# Mutating a nanobody against a GIY-YIG domain-containing protein

The target, a bacterial GIY-YIG domain-containing protein: MFYLYILYSTKNGRYYVGSCENINKRLRQHNLGLVRSTKFYLPWKIVYTEEYKTLSEARKREYQVKSWKKRVAIEKLINGLNLKKSRIHDSD

The starting nanobody, numbered sequentially along its chain: QVQLVESGGGLVQVGGSLRLSCVVSGSISSSNIMGWYRQAPGKRREMVADIFSNGLAIYAGSVKGRFTISRDNAKKTSYLQMNNVKPEDTGVYYCRLGSSDIYWGQGTQVTVSS

Computed backbone of the complex, before any changes:
């Protein structure tokens, strides 16, 4: 399985959107300072994930979410999906 | 039109406890993030804790295990419970709301004395 994920910086409240195969390994890479775009805002925490069968699907979603370019849009996704996951699961 | 009002700041002794409150007035999206940030003299404002509408709480490493953020969505209120406070916790504490925009309170002073 492949993932779209969103990180939240505990240093300054920034979001980072990415995709990967192994979320825990990728989070460790971020928090070890091995990722150039995120190394100045350590530490990071995972606040949102979406699961996909292929990396291509996860990357397409990553680009879509990044295209929003607005903090409030990311926050709506994070808050809505947790409730939506629970309610979608219940309604499925 | 959206206003944030902090309360509960003051003087607290090292190792003591203090509870901050922030009430949001005005119309806001139910999908939002409430938080507490702080600024010590000569330093930049830093995140202390954030809590999402779904209850997910995020903490700065320096306060994890000592501070607890919570929220009451019906009252549009966030709380910061500060336990085992240290001198480095001294500063102005600002309530923050992320909604359709970013809103800040006026700040409340917390002073930790020995």
């Amino acid at each position: 399985m492949f993932y779209l994920y969103i990180l939240y910086s505990t240093k300054n409240g920034r979001y980072y959107v990415g995709s990967c195969e192994n979320i825990n390994k990728r989070l460790r890479q971020h928090n070890l300072g091995l990722v150039r775009s995120t190394k100045f805002y350590l530490p990071w925490k995972i606040v949102y994930t979406e699961e996909y069968k292929t990396l291509s699907e996860a990357r397409k979603r990553e680009y879509q979410v990044k295209s929003w370019k607005k903090r409030v849009a990311i926050e709506k996704l994070i808050n809505g999906l947790n409730l939506k996951k629970s309610r979608i699961h219940d309604s499925d | 039109q959206v206003q944030l009002v902090e309360s509960g700041g003051g003087l607290v002794q090292v190792g003591g406890s203090l509870r901050l409150s922030c009430v949001v007035s005005g119309s806001i999206s139910s999908s939002n993030i409430m938080g507490w940030y702080r600024q010590a003299p000569g330093k930049r404002r830093e995140m202390v804790a954030d809590i999402f509408s779904n209850g997910l709480a995020i903490y700065a490493g320096s306060v994890k295990g000592r501070f607890t953020i919570s929220r009451d969505n019906a009252k549009k209120t966030s709380y910061l419970q500060m336990n085992n406070v240290k001198p480095e916790d001294t500063g102005v504490y600002y309530c923050r709301l992320g909604s359709s925009d970013i809103y800040w309170g006026q700040g409340t002073q917390v002073t930790v004395s020995s």

Every structure and binding outcome here was computed, and none was measured.

## Ser53 to Gly and Tyr59 to Lys

Consider the CDR2 mutations Ser53 to Gly and Tyr59 to Lys, which together were predicted to improve binding. Position 53 kept its backbone hydrogen bond to target Asn79, which needs no side chain, while position 59 remained peripheral. The nanobody shifted, its Ser31 gaining a backbone hydrogen bond to Asn79 and its Phe52 trading contact with Asn79 for target Tyr15. That repositioning may explain the gain. This variant became the parent sequence.

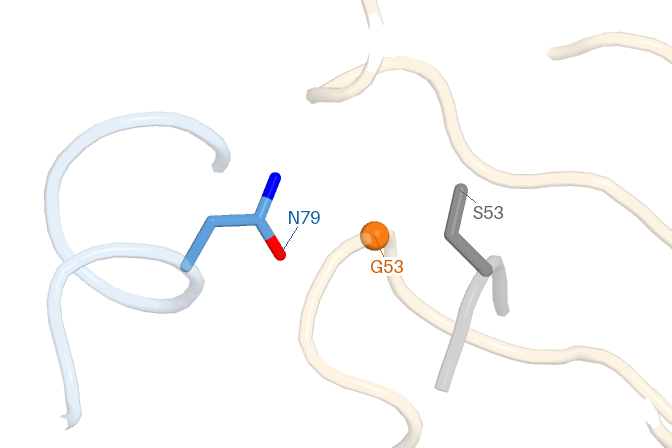
Ser53 to Gly beside target Asn79, with the old side chain in gray, the new in orange and target residues in blue. Only one of the repeated predictions is pictured each time, with dashes for its possible hydrogen bonds; the discussion ignores those that don't recur across predictions.

## Ser31 to Asp

The modelled interaction between the target and the Ser31 to Asp variant benefited. In CDR1, serine had bonded to target Asn79 through its backbone. Aspartate also hydrogen-bonded to Asn79 and reached target Lys76, a plausible partner for a negative charge. Meanwhile, nanobody Asn54 swapped a bond to Asn79 for one to the backbone of target Leu81, and joined nanobody Leu56 against target Leu83. The mutation was kept.

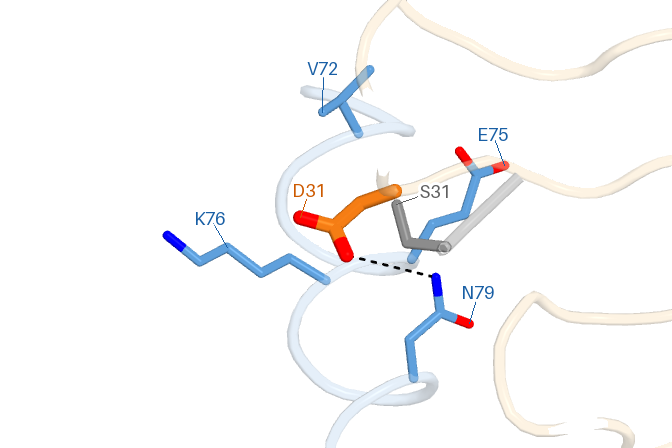
Ser31 to Asp, with target Glu75, Lys76 and Asn79.

## Asn54 to Tyr and Gly55 to His

Incorporating Asn54 to Tyr and Gly55 to His sharply reduced predicted affinity, leaving no reliable binding pose. In the parent's CDR2, Asn54 hydrogen-bonded to the backbone of target Ile78 and Leu81, while Gly55 only grazed the target. Tyrosine probably could not reproduce the small amide's bonds, and histidine may have strained the loop. Both were dropped.

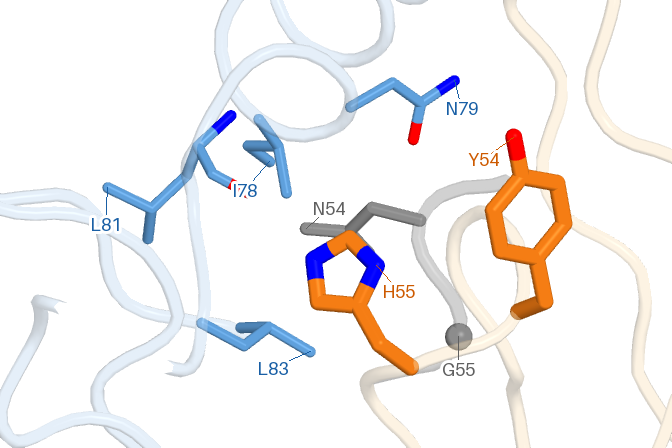
Asn54 to Tyr and Gly55 to His, overlaid on the parent's pose, with target Ile78, Asn79, Leu81 and Leu83.

## Asn54 to Ser and Ser100 to Gly

Asn54 to Ser, paired with Ser100 to Gly in CDR3, was predicted to worsen binding greatly. No dependable pose emerged, and the parent stayed. Serine is polar but may be too short to bridge the target backbone as Asn54 did. Ser100 had only brushed target Val72, although a glycine there could have loosened CDR3.

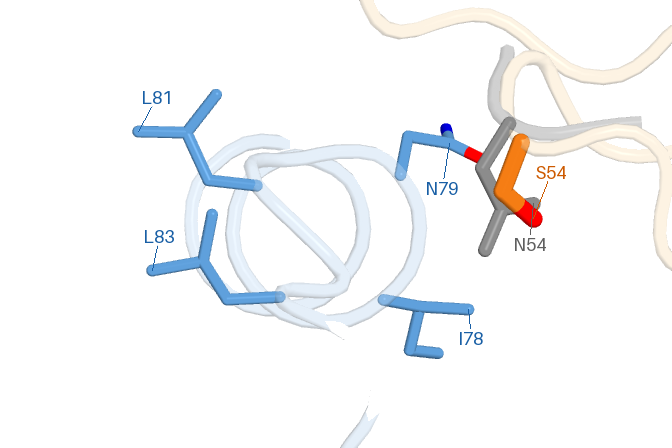
Asn54 to Ser, with target Ile78, Asn79, Leu81 and Leu83.

## Asn32 to Gly

With Asn32 to Gly in CDR1, the computed interaction suffered. Asparagine had lightly touched target Glu75 and Asn79, whereas glycine made no lasting contact. Neighboring Asp31 gained a backbone bond to Asn79 but lost target Lys76, suggesting that Asn32 helped hold the loop in shape. Asparagine stayed.

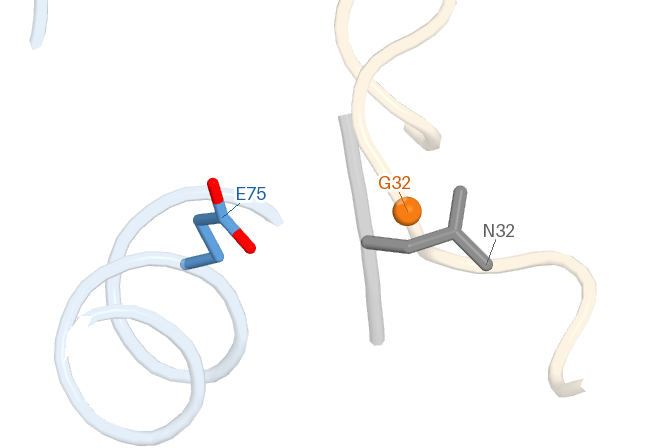
Asn32 to Gly, near target Glu75.

## Ile33 to Thr and Phe52 to Leu

Introducing Ile33 to Thr and Phe52 to Leu cut expected affinity steeply, and the complex could not be modelled confidently. Ile33 in CDR1 had rested on target Tyr8, while Phe52 in CDR2 covered target Tyr8, Tyr15, Val47 and Ile78. Both replacements offer less nonpolar surface, so either could have left this hydrophobic patch poorly filled. Neither was retained.

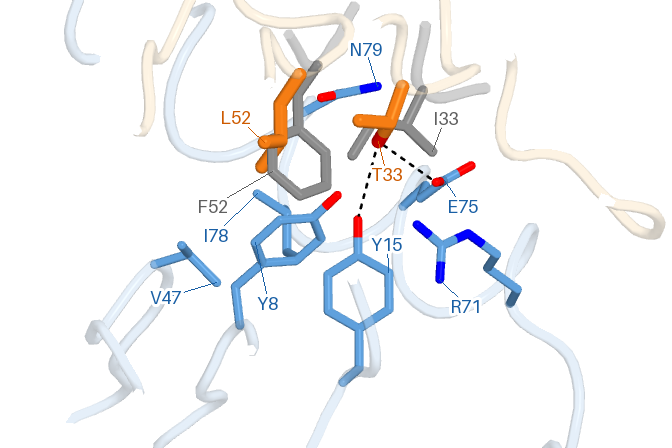
Ile33 to Thr and Phe52 to Leu, with target Tyr8, Tyr15, Val47 and Ile78.

## Ser30 to Pro and Asp50 to Asn

Take Ser30 to Pro with Asp50 to Asn, a pair predicted to weaken binding severely. It gave no credible pose and was discarded. Ser30 in CDR1 had skimmed target Asn79, and Asp50 in CDR2 had lain against target Tyr8 and hydrogen-bonded to it. Asparagine can still form such bonds, so the contacts offer no clear explanation. Proline may have distorted CDR1.

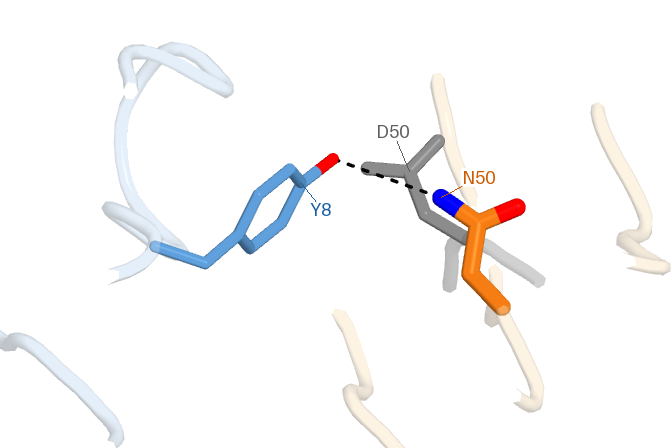
Asp50 to Asn, beside target Tyr8.

## Gly53 to Ser and Ser99 to Trp

The predicted interaction of the Gly53 to Ser, Ser99 to Trp variant suffered badly. Its placement was uncertain, and the parent was kept. Gly53 had supplied a backbone bond to target Asn79, but so had serine in the starting design. That casts suspicion on the bulky tryptophan in CDR3, where Ser99 had sat at the edge of target Arg71, Val72 and Glu75, though neither mutation was isolated.

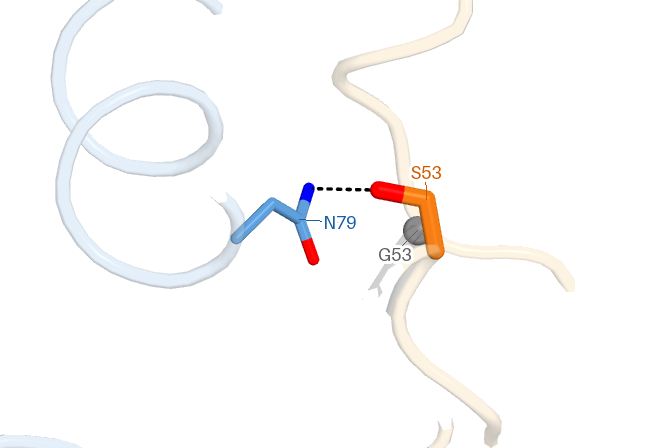
Gly53 to Ser, beside target Asn79.

## Lys59 to Tyr and Gly98 to Val

Combining Lys59 to Tyr with Gly98 to Val was expected to lower affinity drastically, with no trustworthy pose. In this parent, Lys59 formed a salt bridge with target Asp92 and a backbone bond to target Ser91. Tyrosine cannot supply that charge, and valine may have crowded CDR3 where Gly98 grazed target Glu75. The pair was set aside.

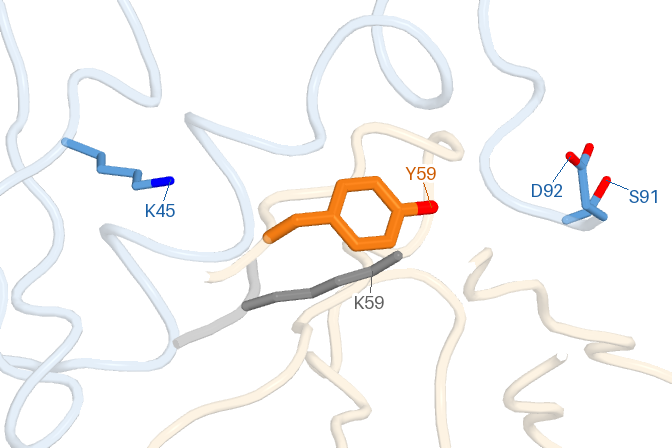
Lys59 to Tyr, with target Lys45, Ser91 and Asp92.

## Asp50 to Val and Ile58 to Val

Consider Asp50 to Val and Ile58 to Val, both in CDR2, which were predicted to improve binding greatly. Val50 gave up the hydrogen bond to target Tyr8 but still pressed against it. Val58 kept contact with target Tyr8 and Lys45 while losing Val47. Burying a charge is costly, so a nonpolar residue at 50 may suit this patch better, though the credit cannot be divided.

Elsewhere, framework Met47 reached Tyr8, nanobody Ser99 hydrogen-bonded to target Glu75, and nanobody Arg96 no longer sat near the like-charged target Arg71. Asp31 lost target Lys76 but gained a backbone bond to Asn79. This became the parent sequence.

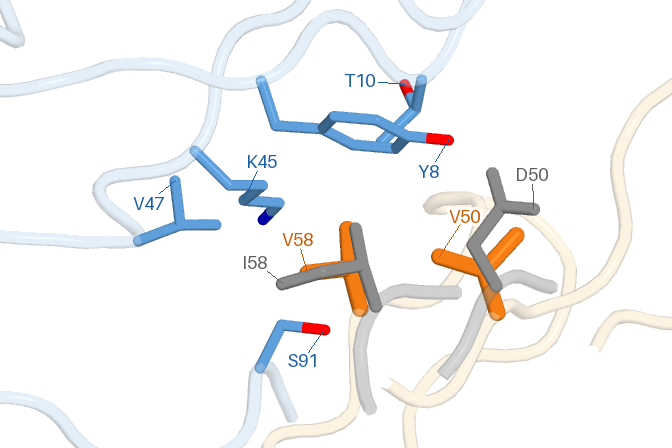
Asp50 to Val and Ile58 to Val, with target Tyr8, Lys45 and Val47.

## Phe52 to Pro

The modelled interaction with the Phe52 to Pro variant deteriorated sharply, and no convincing pose remained. Proline cannot span target Tyr8, Tyr15, Val47 and Ile78 as the aromatic ring did, and it also constrains the backbone. Either effect could explain the loss. Phenylalanine stayed.

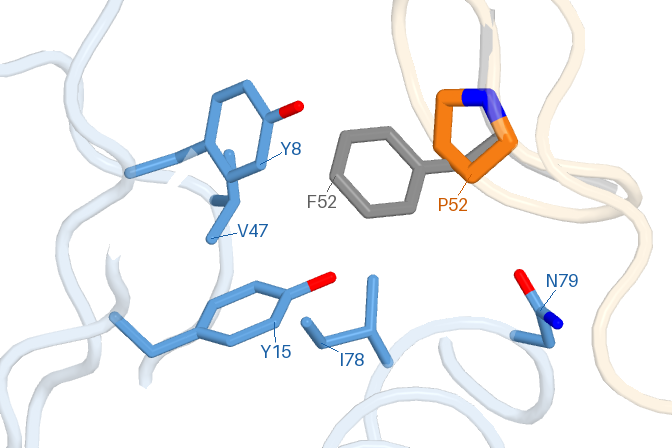
Phe52 to Pro, overlaid on the parent's pose, with target Tyr8, Tyr15, Val47 and Ile78.

## Asn54 to Tyr and Ser100 to Gly

Incorporating Asn54 to Tyr and Ser100 to Gly into this parent greatly reduced predicted affinity. The variant had no reliable pose and was dropped. Asn54 had still been bonding to the backbone of target Ile78 and Leu81, while Ser100 scarcely met target Val72, making the lost amide the likelier cause.

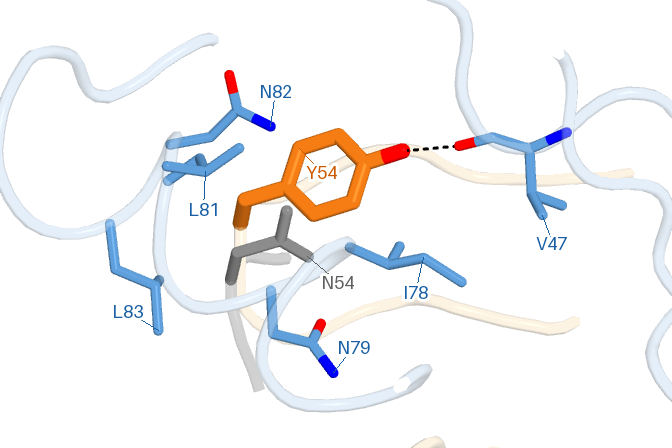
Asn54 to Tyr, with target Ile78, Asn79, Leu81 and Leu83.

## Gly53 to Thr and Ser99 to Ile

Gly53 to Thr, together with Ser99 to Ile, was computed to make binding much worse, with no dependable placement. Isoleucine lacks the hydroxyl with which Ser99 could bond to target Glu75, and branched threonine may have disturbed the backbone bond from position 53 to target Asn79. The parent was unchanged.

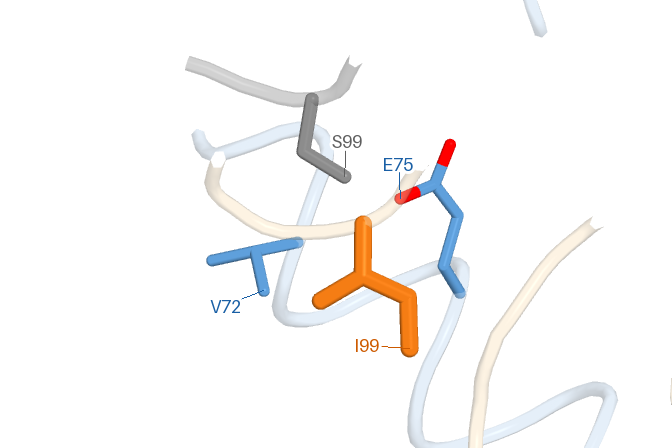
Ser99 to Ile, with target Val72 and Glu75.

## Phe52 to Arg and Asn54 to Asp

For the Phe52 to Arg, Asn54 to Asp variant, the predicted interaction suffered heavily. No credible pose was found, and neither mutation was kept. Arginine would bring a charge into the hydrophobic patch that Phe52 covered. Aspartate matches asparagine's size but cannot normally donate hydrogen bonds to backbone carbonyls, as Asn54 probably did at target Ile78 and Leu81.

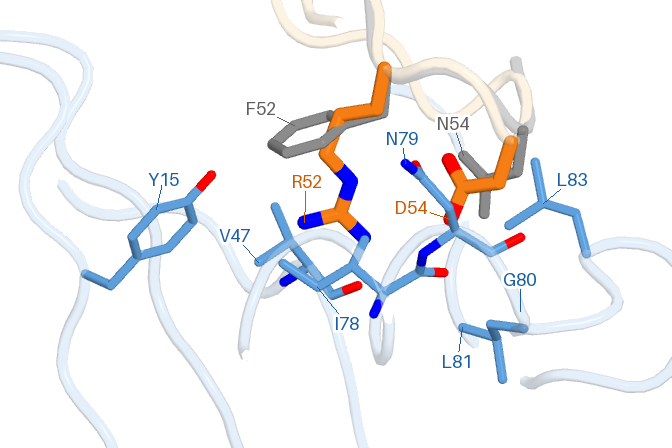
Phe52 to Arg and Asn54 to Asp, overlaid on the parent's pose, with target Tyr15, Val47, Ile78 and Leu81.

## Asp31 to Met and Ala57 to Arg

Introducing Asp31 to Met and Ala57 to Arg boosted expected affinity. In CDR2, Arg57 kept alanine's packing and backbone bond with target Asp90 and added a salt bridge to it, though a backbone bond to target Ser91 disappeared. Met31 made no stable contact, but neighboring Asn32 took over the backbone bond to target Asn79 and settled against Glu75. Nanobody Ser99 exchanged its Glu75 bond for a backbone bond to target Arg71, and Met47 left Tyr8. The new charge pair plausibly helped, and both mutations were carried forward.

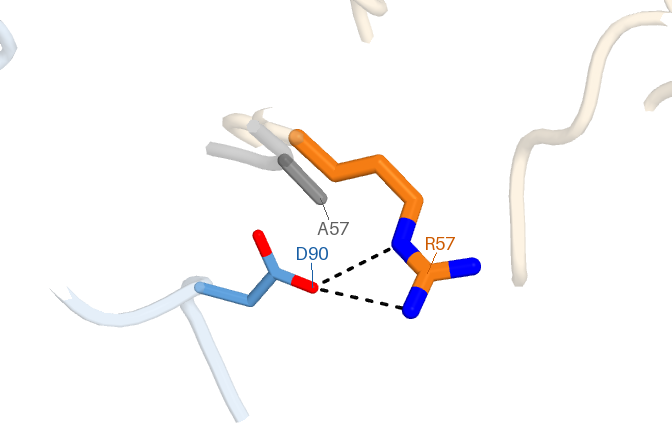
Ala57 to Arg, beside target Asp90.

## Val58 to Tyr

Consider Val58 to Tyr, which was predicted to worsen binding markedly and gave no trustworthy pose. Valine had fitted against target Tyr8 and Lys45, as had isoleucine before it, so the larger ring probably lacked room. Valine stayed.

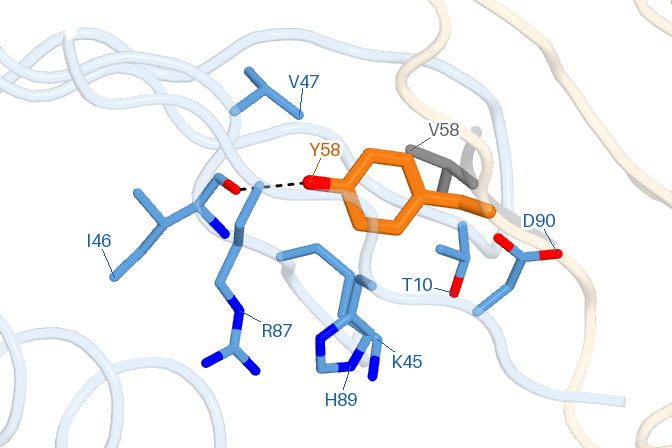
Val58 to Tyr, with target Thr10, Lys45, Val47 and Asp90.

## What this target wants from a binder

The best design carried Ser31 to Met, Asp50 to Val, Ser53 to Gly, Ala57 to Arg, Ile58 to Val and Tyr59 to Lys. It had a confidently modelled interface and was predicted to bind far better than the start.

Its sequence: QVQLVESGGGLVQVGGSLRLSCVVSGSISSMNIMGWYRQAPGKRREMVAVIFGNGLRVKAGSVKGRFTISRDNAKKTSYLQMNNVKPEDTGVYYCRLGSSDIYWGQGTQVTVSS

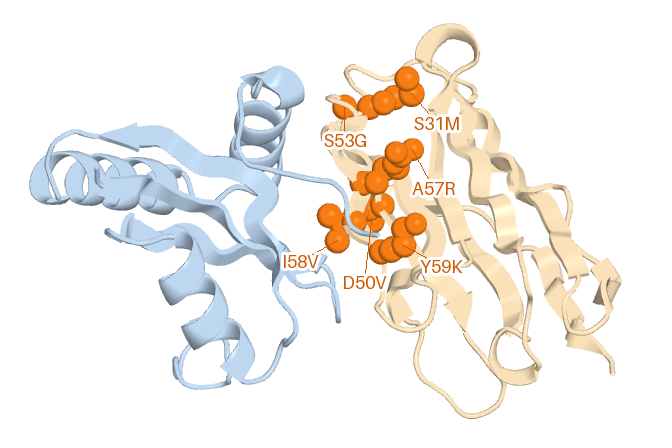
The whole final complex, with the target in pale blue, the nanobody in pale orange and side chains that differ from the start as orange spheres.

The predictions favored an interface led by CDR2. Target Tyr8, Tyr15, Val47 and Ile78 suited an aromatic Phe52, with compact nonpolar residues (nanobody Ile33, Val50 and Val58) around Tyr8 and Leu56 against target Val47, Leu83 and Ile88.

Beside that patch, the models favored Asn54 for bonding to the target backbone at Ile78 and Leu81, and backbone bonds from nanobody Asn32 and Gly53 to target Asn79. Positive side chains at 57 and 59 complemented Asp90 and Asp92 in the target's acidic tail, while CDR3 met target Arg71 through Ser99 and Ile102.

The clearest things to avoid, each tested alone, were proline at 52, tyrosine at 58 and, less severely, glycine at 32. Every variant that replaced Phe52 or Asn54, or enlarged Gly53 or Ser99, was also predicted to bind far worse, though most carried a second mutation that could share the blame.